Some protein surfaces offer a binder one kind of chemistry, but this one offered several at once. The target was a response regulatory domain-containing protein from Bacteroidales, and the chosen site mixed greasy side chains with acidic ones, a pair of lysines and stretches of exposed backbone. A binder had to bury nonpolar surface there, answer the charges, and still satisfy the polar groups it covered. Domains of this family typically act as switches in bacterial signalling, controlled by phosphorylation of an aspartate.

The structures described here are models, and every verdict on whether a substitution helped, hurt or made no difference to binding was likewise computed, not measured at the bench.

The target chain, numbered from its first residue, was: MVKLLLVEDDANLCYIIRGGLEDMIGGYEVTTAADGEEGLKIWKEQHPDVIVSDIEMPVMDGYEMVKRIRELDGDIPILFTSGRVSPKDVVKGYELGVNNYIKKPFLAEELDAHIGALLKLKQGVSAKNESETYRIGESYVFDAAHAILRYLVSGVEKTLTEREAGLLKMLCVKMGEVVKREVILSTFWEKEDDYFASRSLDVFVTRLRKLLIEDEKVQIKTLKGVGISLVCLP

The starting binder, a minibinder of 83 residues with three helices, was: MRRVRRALERYVDLAERVLREGDEREYRDLRVQLAAQIAYGMRRLGLRARGVTYRSIERIARNGELSLEALRSFVREVRRLLR

In silico complex, binder last:
């Protein structure tokens, strides 16, 4: 049973989405909130497995809600739904820690597939967590199983999102080699529109570069039209 | 099965209300989402409308606007099939 928090100010859309997940797909327990403030209260009280939220809502919008959630919980899967998605909106959402977007209109089957992919990725990381530690250059140790990147000079640890950790792990496994862009997109963004997936990858690459900024010898190189590599300079 | 049918009937009820109260501007996105959900429910129950409207509605719902007339025709057909 997947506990889903649905944050949507249109009561008719809530009715449609909840009925689709609970009654047509099955395996969901949906709690609804009409705005981000109510969403935060329910999130704190009920600890859902996943959040699906609209962006534009009264009282508190989706961006502010996600910002506040991410201050306390870096791991919960969050999906935005939107009728219109500009490139700036996609970048902003991913910078705040949203895991995916889905464009309205969508079928319950499509939403279920997106949720399943995010939950499966989380389960896969947990199932293999005990022996997946990677050295990145001389300065970093990446614990992929717990999504923790440690800078050895200061001892500072940073917790990565599941997608950040997954992407960094893939680059670590192929250290010094180019990982093709289509492999990355099919692995982490399989269910998304090509346009949104491409924008999302660029955001995550930028975020990984910031996480690795303390050691100039550790670089993520982009080969336009081909792929991405993690390299450690001598 | 019973849950899918009951949900589909509720969607049809909502669609009929939207058609009675319809302001084309205000309900545009709702019409598309609702048609898509009805089409999915029909597919789950193995029901087929006369003609070939299911796949057309799904495509229109995903990629375009759905007029009130198109929704009305589709809902009328679905209601007949559910009786």
């Amino acid at each position: 049973m997947v506990k889903l928090l649905l944050v949507e100010d249109d009561a008719n859309l809530c009715y449609i989405i909840r009925g689709g997940l609970e009654d047509m797909i099955g395996g969901y327990e949906v709690t609804t909130a009409a705005d981000g403030e109510e969403g935060l209260k329910i999130w704190k009280e009920q600890h859902p497995d996943v959040i699906v939220s609209d962006i534009e809502m009264p009282v508190m919008d989706g961006y502010e809600m996600v910002k506040r959630i991410r201050e306390l919980d870096g791991d919960i899967p969050i999906l935005f739904t939107s009728g219109r998605v500009s490139p700036k909106d996609v970048v902003k959402g991913y910078e705040l820690g949203v895991n995916n977007y889905i464009k309205k209109p969508f079928l319950a089957e499509e939403l279920d597939a997106h949720i399943g992919a995010l939950l499966k990725l989380k389960q896969g990381v947990s199932a293999k967590n005990e022996s997946e530690t990677y050295r990145i250059g001389e300065s970093y140790v990446f614990d992929a199983a717990h999504a923790i990147l440690r800078y050895l000079v200061s001892g500072v640890e940073k917790t990565l999102t599941e997608r950040e950790a997954g992407l960094l792990k893939m680059l670590c496994v192929k250290m010094g080699e180019v990982v093709k862009r289509e492999v990355i997109l099919s692995t982490f963004w399989e269910k998304e529109d090509d346009y949104f997936a491409s924008r999302s990858l660029d955001v995550f690459v930028t975020r990984l570069r910031k996480l690795l900024i303390e050691d100039e010898k550790v670089q993520i190189k982009t080969l336009k039209g081909v792929g991405i590599s993690l390299v450690c300079l001598p | 099965m019973r849950r899918v049918r009951r949900a589909l009937e509720r969607y049809v009820d909502l669609a009929e209300r939207v058609l009675r109260e319809g302001d084309e501007r205000e309900y545009r996105d709702l019409r598309v989402q609702l048609a898509a959900q009805i089409a999915y429910g029909m597919r789950r129950l193995g029901l087929r409308a006369r003609g070939v409207t299911y796949r057309s509605i799904e495509r229109i719902a995903r990629n375009g606007e759905l007029s009130l007339e198109a929704l009305r025709s589709f809902v009328r057909e679905v209601r007949r099939l559910l009786r």

Helices 1 and 2 of the binder supplied most of the modelled interface. From helix 1, binder Val4, Ala7 and Tyr11 packed against target Met24, and binder Leu14 reached target Asn12 and Ile16. From helix 2, binder Leu30, Gln33, Leu34 and Gln37 covered target Ile16 and its surroundings, while binder Tyr40 lay against target Met24, Ile25 and Glu109. Arginines ringed this core: binder Arg10 faced target Asp23, binder Arg43 faced target Glu109, and binder Arg62, on helix 3, faced target Glu110. Each trial below was compared with the baseline, meaning the best design up to that point.

The first trial combined three substitutions: Gly41 to Ser and Arg43 to Leu on helix 2, and Arg62 to Glu on helix 3. In the baseline, binder Gly41 only grazed target Met24, whereas binder Arg43 and Arg62 formed salt bridges with target Glu109 and Glu110. The variant was predicted to bind worse, so the baseline stood. Its modelled placement was too uncertain to assign new contacts. One likely factor was charge, since the substitutions removed one positive partner for the target's acids and turned another negative, but the three effects could not be separated.

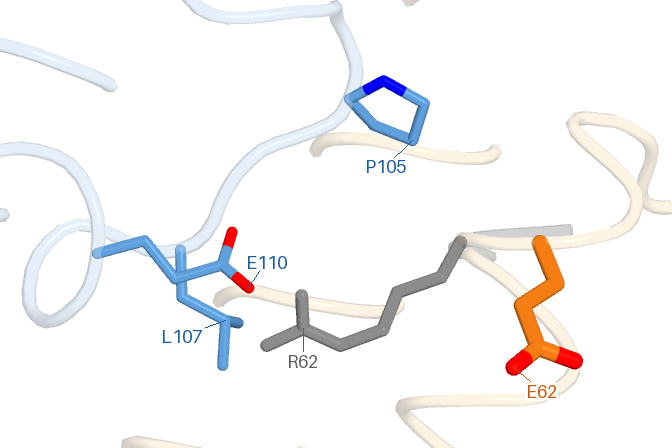
Arg62 to Glu in the binder, with the variant laid onto the earlier design's pose; the old side chain is gray, the new one orange, and target residues Pro105, Leu107 and Glu110 are blue. Here and below, any dashes link polar atoms that lie close in one sampled model; some don't hold up in repeat predictions, and the text doesn't count them.

The second trial made a single substitution on helix 2, Arg44 to His. The arginine side chain had hydrogen-bonded to the backbone of target Met24. With histidine, the binder was predicted to bind worse, and the baseline was kept. Binder His44 held no steady contact with the target; probably the shorter side chain could not replace the lost hydrogen bond.

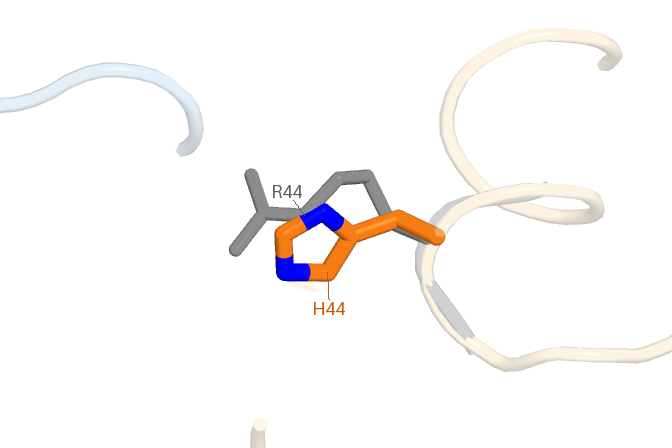
Arg44 to His in the binder, with the old binder laid onto the new pose; no target residue lies close enough to be drawn.

The third trial changed Tyr11 to Phe in helix 1. The tyrosine had packed on target Ile16 and Met24, and its side chain had hydrogen-bonded to the backbone of target Ile16 and Gly20. Removing the hydroxyl was predicted to strengthen binding, and the variant became the new baseline. Binder Phe11 packed on target Tyr15, Ile16, Gly19 and Met24. The likely reason is that a wholly nonpolar ring suited these mostly nonpolar surroundings well enough to outweigh the lost hydrogen bonds.

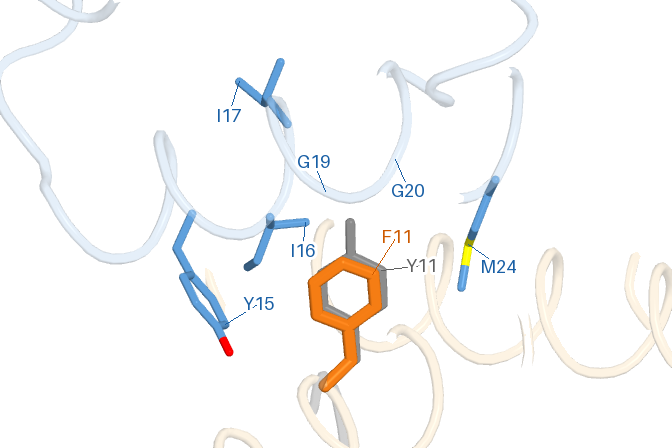
Tyr11 to Phe in the binder, beside target Tyr15, Ile16, Ile17, Gly19, Gly20 and Met24.

The next trial joined Arg10 to His on helix 1, Gly41 to Pro on helix 2 and Tyr54 to Arg on helix 3. Binder Arg10 had hydrogen-bonded to and packed on target Tyr15 and formed a salt bridge with target Asp23; binder Gly41 made only slight contact with target Met24; binder Tyr54 packed on target Leu107. Together the substitutions were predicted to bind far worse, and the baseline was retained. No reliable placement emerged for the variant. Proline is poorly tolerated within a helix, which may have contributed, though the trial did not isolate it.

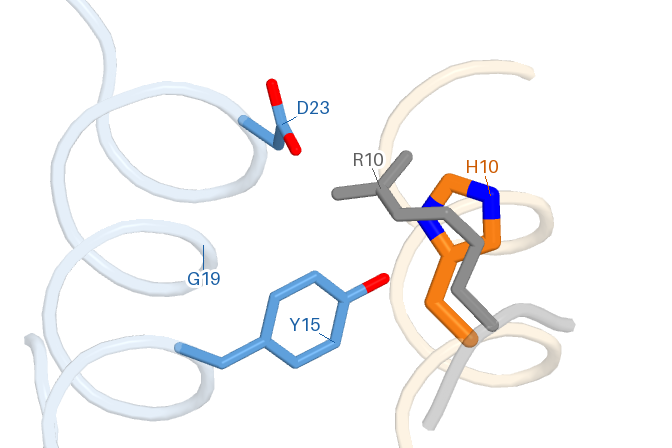
Arg10 to His in the binder, near target Tyr15, Gly19 and Asp23.

Two helix 2 substitutions followed, Asp29 to Glu and Ala36 to Met. Binder Asp29 had no steady contact with the target, and binder Ala36 just brushed target Leu107. The pair was predicted to bind better and was carried forward as the baseline. Binder Glu29 now packed on target Lys104 and formed a salt bridge with it, while binder Met36 packed on target Pro105, Phe106 and Leu107. Longer side chains plausibly let both positions reach the target, but the gain could not be divided between them.

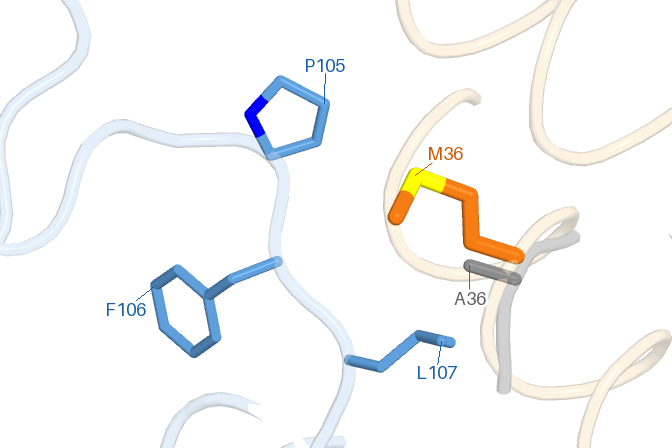
Ala36 to Met in the binder, facing target Pro105, Phe106 and Leu107.

Attention then moved to helix 1, with Leu14 to Ser. The leucine packed on target Asn12, Tyr15 and Ile16. Serine was predicted to weaken binding, leaving the baseline unchanged. Only a slight contact with target Tyr15 remained, and the loss of nonpolar bulk is the probable explanation.

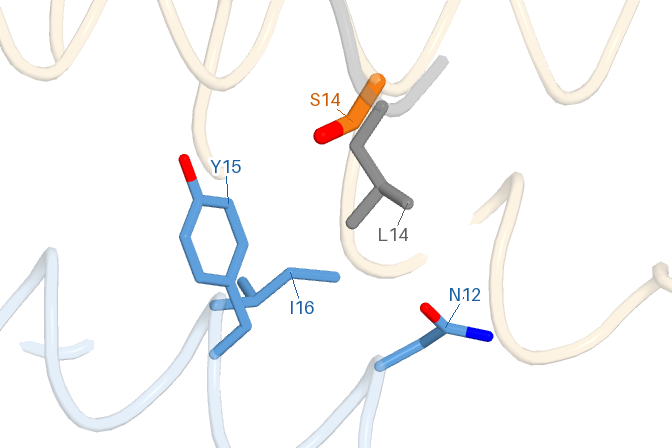
Leu14 to Ser in the binder, next to target Asn12, Tyr15 and Ile16.

The seventh trial placed a charge where a nonpolar side chain had been: Val32 to Glu, on helix 2. The valine had packed on target Pro105. This variant was predicted to bind better and became the baseline. Binder Glu32 still packed on target Pro105, with changes nearby. Binder Gln33 gained packing on target Ile16 and Phe106, and the side chain of binder Gln37 gained a hydrogen bond to the backbone of target Ile16. In exchange, binder Leu14 and Leu30 lost their packing on target Ile16, and binder Gln37 lost its packing on target Met24. This mixed exchange does not clearly explain the improvement.

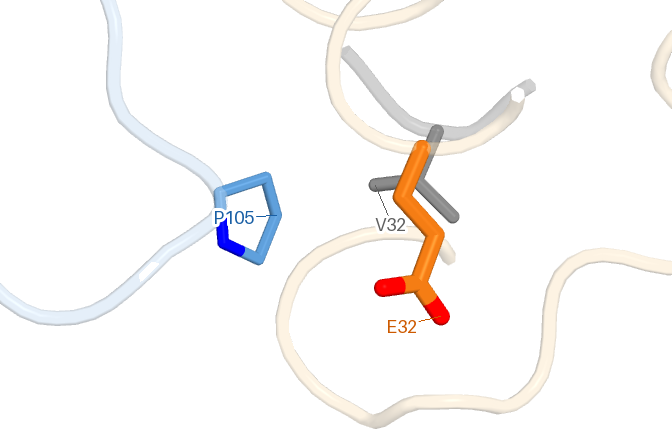
Val32 to Glu in the binder, against target Pro105.

Next came Ala49 to Pro, in the loop between helices 2 and 3, where the alanine had no steady contact with the target. The variant was predicted to bind about as well as the baseline, which was kept. Proline made no steady contact either, consistent with a position remote from the interface.

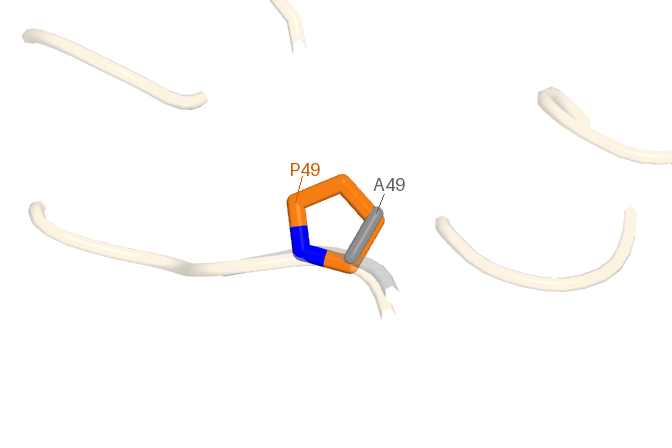
Ala49 to Pro in the binder, with the old binder laid onto the new pose; no target residue is near enough to be drawn.

The ninth trial paired Leu14 to Phe with Arg62 to Gln. At this stage binder Leu14 packed on target Asn12 and Tyr15, and binder Arg62 kept its salt bridge with target Glu110. The double variant was predicted to bind worse and was set aside. Binder Phe14 actually touched more, adding target Ile16, and binder Leu30 also gained packing there. But binder Gln62 made only slight contacts with target Lys103, Pro105 and Glu110, and packing was lost between binder Val4 and target Met24, binder Arg10 and target Tyr15, and binder Gln33 and target Ile16. A neutral glutamine cannot form the salt bridge that arginine made, a likely part of the cost.

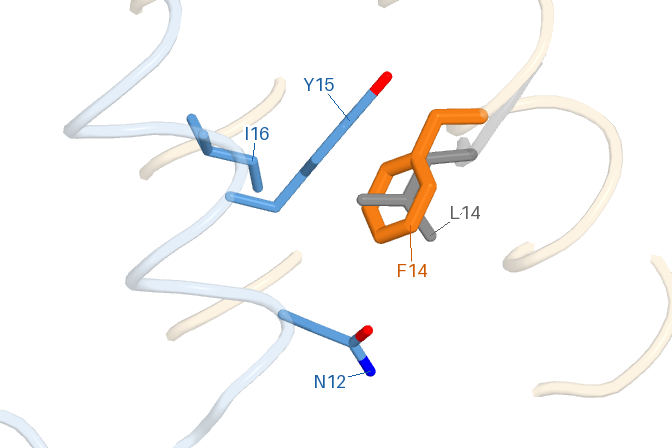
Leu14 to Phe in the binder, among target Asn12, Tyr15 and Ile16.

Leu47 to Phe tested the same loop between helices 2 and 3. The leucine had no steady contact with the target. Predicted binding was essentially unchanged, so the baseline remained. The larger phenylalanine also failed to make a steady contact, which probably accounts for the neutral result.

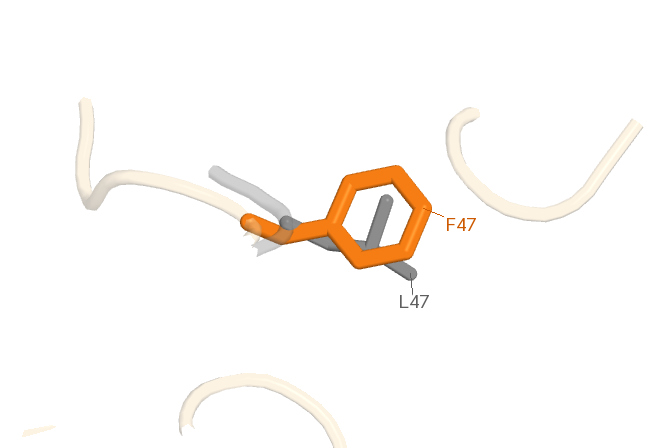
Leu47 to Phe in the binder; no target residue lies within drawing distance.

Another paired trial changed Leu14 to Tyr and Leu34 to Ser. Binder Leu14 packed on target Asn12 and Tyr15, and binder Leu34, on helix 2, packed on target Ile16. The pair was predicted to weaken binding, and the baseline held. Binder Tyr14 kept both of the leucine's contacts, whereas binder Ser34 only grazed target Ile16, and binder Gln33 lost its packing on that same residue. Lost nonpolar surface at position 34 may have mattered, although the two substitutions were not tested apart.

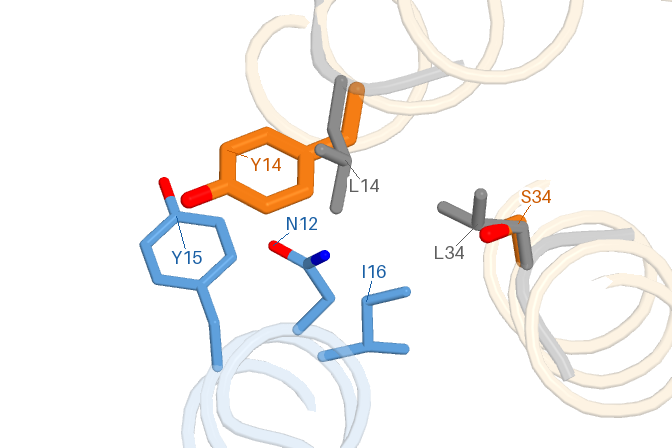
Leu14 to Tyr and Leu34 to Ser in the binder, around target Asn12, Tyr15 and Ile16.

The twelfth trial cut back two helix 2 side chains, Glu32 to Ala and Met36 to Ala. Binder Glu32 packed on target Pro105, and binder Met36 packed on target Pro105, Phe106 and Leu107. This variant was predicted to bind far worse and was not adopted. Binder Ala32 still packed on target Pro105, but binder Ala36 only skimmed target Leu107. Binder Gln33 lost packing on target Ile16 and Phe106, while binder Leu14 gained some on target Ile16. The lost reach of methionine probably contributed, though the change at position 32 could have as well.

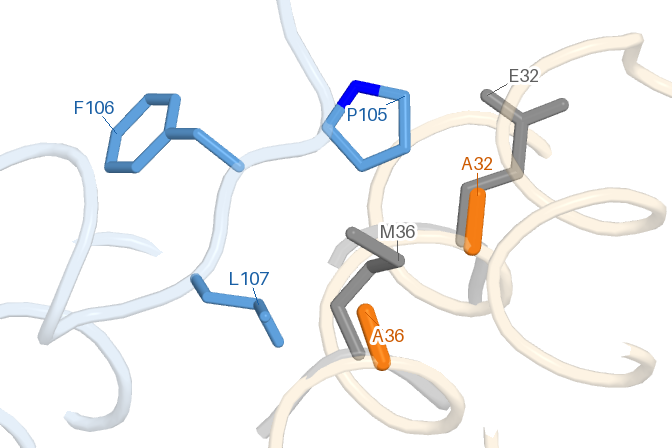
Met36 to Ala and Glu32 to Ala in the binder, beside target Pro105, Phe106 and Leu107.

Three substitutions came next: Phe11 to Leu and Leu14 to Phe on helix 1, and Glu58 to Gln on helix 3. Binder Phe11 packed on target Tyr15, Ile16, Gly19 and Met24; binder Leu14 on target Asn12 and Tyr15; binder Glu58 on target Leu107. Predicted binding fell sharply, and the baseline stayed. The binder settled in a different pose, where Leu11 made slight contacts with target Ile16 and Leu107, Phe14 packed only on target Tyr15, and Gln58 had no steady contact. Because the whole pose moved, the contacts cannot assign blame to any one substitution.

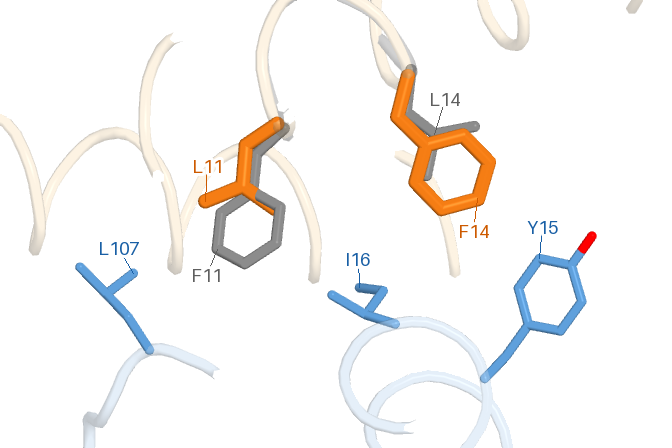
Phe11 to Leu and Leu14 to Phe in the binder, with the old binder laid onto the new pose, near target Tyr15, Ile16 and Leu107.

The following trial combined Phe11 to Tyr, Gln33 to Tyr and Met36 to Ala. Binder Phe11 and Met36 had the contacts already described. Binder Gln33 packed on target Leu13, Ile16, Pro105 and Phe106, and its side chain hydrogen-bonded to the backbone of target Phe106. The triple variant was predicted to bind far worse, so it was discarded. Binder Tyr11 regained hydrogen bonds to the backbone of target Ile16 and Gly20, and binder Tyr33 packed widely, touching target Lys104 too, but without the former hydrogen bond. Binder Ala36 was left with slight contact to target Leu107. The loss of methionine's nonpolar bulk is one plausible contributor among three.

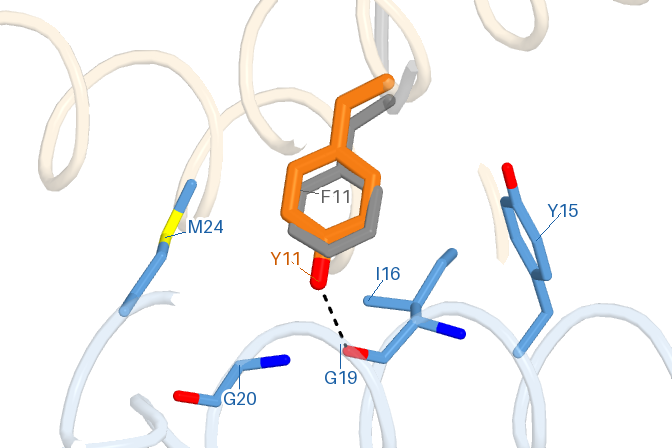
Phe11 to Tyr in the binder, with target Tyr15, Ile16, Gly19, Gly20 and Met24.

Three positions away from the target changed together in the fifteenth trial: Asp23 to Asn in the loop between helices 1 and 2, and Ala39 to Ser and Met42 to Ala on helix 2. None of these binder residues had a steady contact with the target. The combination was predicted to bind better and became the baseline. The new side chains made no steady contacts either; the one recorded gain was packing of binder Glu29 on target Leu13. That small change does not explain the improvement, and the trial does not show which substitution mattered.

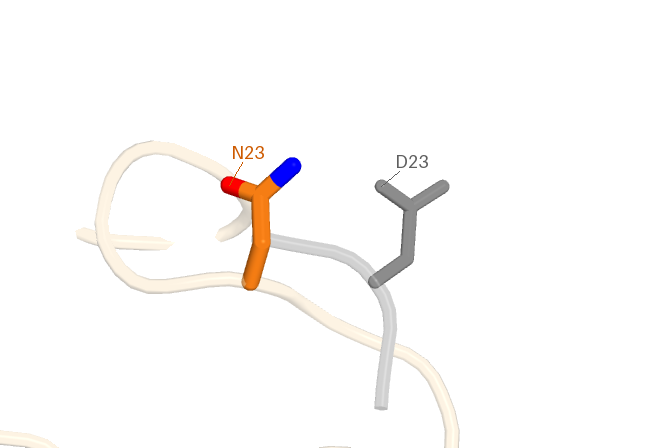
Asp23 to Asn in the binder; no target residue is close enough to be drawn.

The next trial joined Leu14 to Arg, Gln37 to His and Arg62 to Met. Binder Leu14 packed on target Asn12 and Tyr15. Binder Gln37 packed on target Ile16 and used its side chain to hydrogen-bond to the backbone of target Ile16 and Ala108. Binder Arg62 formed its salt bridge with target Glu110. The variant was predicted to bind worse, and the baseline was kept. Binder Arg14 hydrogen-bonded to target Asn12 and packed on target Tyr15; binder His37 kept the hydrogen bond at target Ile16 but not that at target Ala108, though it packed on both residues. Binder Met62, unable to form a salt bridge, made only slight contacts with target Lys103 and Pro105, a plausible share of the loss.

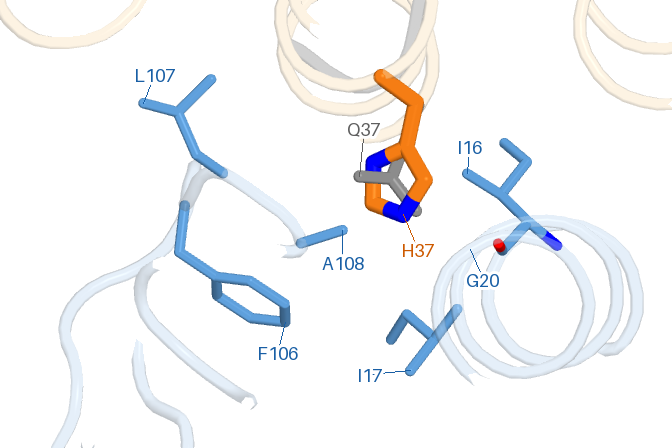
Gln37 to His in the binder, surrounded by target Ile16, Ile17, Gly20, Phe106, Leu107 and Ala108.

Arg43 to Lys, on helix 2, was then tried alone. The arginine formed a salt bridge with target Glu109. Lysine was predicted to bind about equally well, and the baseline did not change. Binder Lys43 had no steady contact with the target, so the modelled salt bridge was probably worth little by itself, or the retained positive charge was enough.

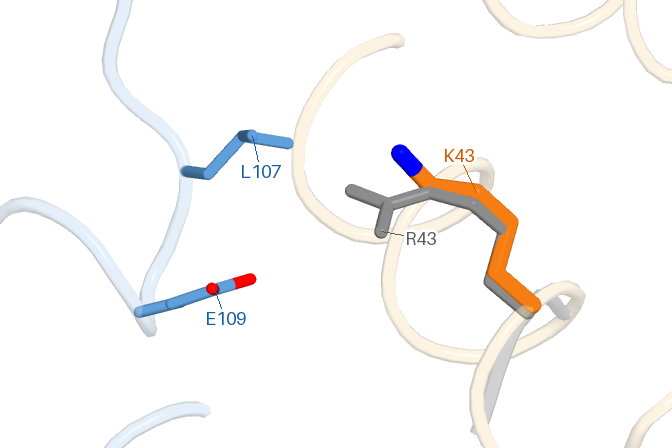
Arg43 to Lys in the binder, near target Leu107 and Glu109.

The last trial reversed a charge on helix 1, Arg10 to Glu. Binder Arg10 hydrogen-bonded to and packed on target Tyr15 and formed a salt bridge with target Asp23. Predicted binding again stayed about the same, and the baseline was retained. Binder Glu10 kept a hydrogen bond to target Tyr15 but lost the packing and the salt bridge. That surviving contact may have helped offset the unfavourable charge.

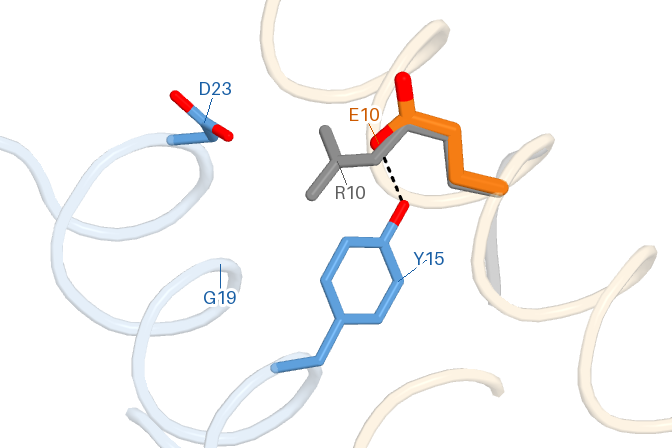
Arg10 to Glu in the binder, close to target Tyr15, Gly19 and Asp23.

The overall best design was therefore the baseline set by the fifteenth trial. It carried Tyr11 to Phe, Asp23 to Asn, Asp29 to Glu, Val32 to Glu, Ala36 to Met, Ala39 to Ser and Met42 to Ala, and was predicted to bind far better than the starting binder. Its sequence was: MRRVRRALERFVDLAERVLREGNEREYRELREQLAMQISYGARRLGLRARGVTYRSIERIARNGELSLEALRSFVREVRRLLR

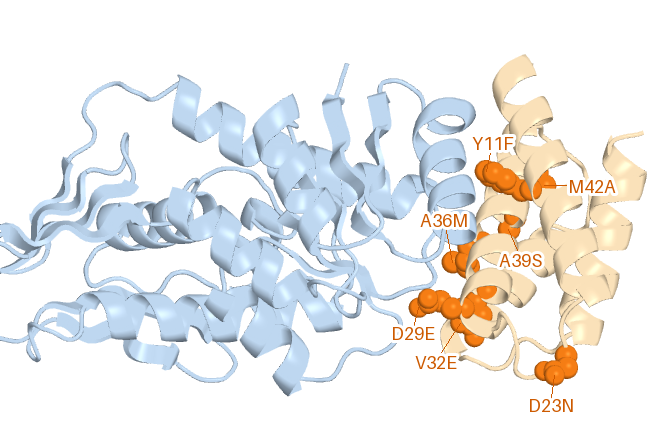
The whole final complex, with the target in pale blue, the binder in pale orange, and the side chains that differ from the start shown as orange spheres.

For this target, the predictions favor a nonpolar core flanked by selected polar contacts. At binder position 11, they favor phenylalanine over tyrosine against target Tyr15, Ile16 and Met24. At position 14, they favor leucine: serine alone was predicted to be worse, while phenylalanine, tyrosine and arginine fared poorly only in combinations. Leucine at position 34 and methionine at position 36 appear to suit target Ile16 and the Pro105 to Leu107 stretch respectively, though neither was isolated.

Among polar positions, arginine at 44 has the clearest support, through its hydrogen bond to the backbone of target Met24. Glutamate was favored over valine at 32 for reasons the contacts leave open. Glutamate at 29 can pair with target Lys104, but it also sits near the like charges of target Glu8 and Asp54, and its benefit was never separated from that of Met36. Glutamines at 33 and 37 offer both packing and hydrogen bonds to the target's backbone, and every trial that replaced either was predicted to be worse, always alongside other changes. The same caution applies to arginine at 62, opposite target Glu110.

Not every modelled contact deserves equal protection: lysine was tolerated at 43 and glutamate at 10, despite the lost salt bridges. What the predictions advise against is trimming the nonpolar side chains that fill the core, giving up the hydrogen bond from Arg44, and assuming that more contacts at one position will make up for losses elsewhere.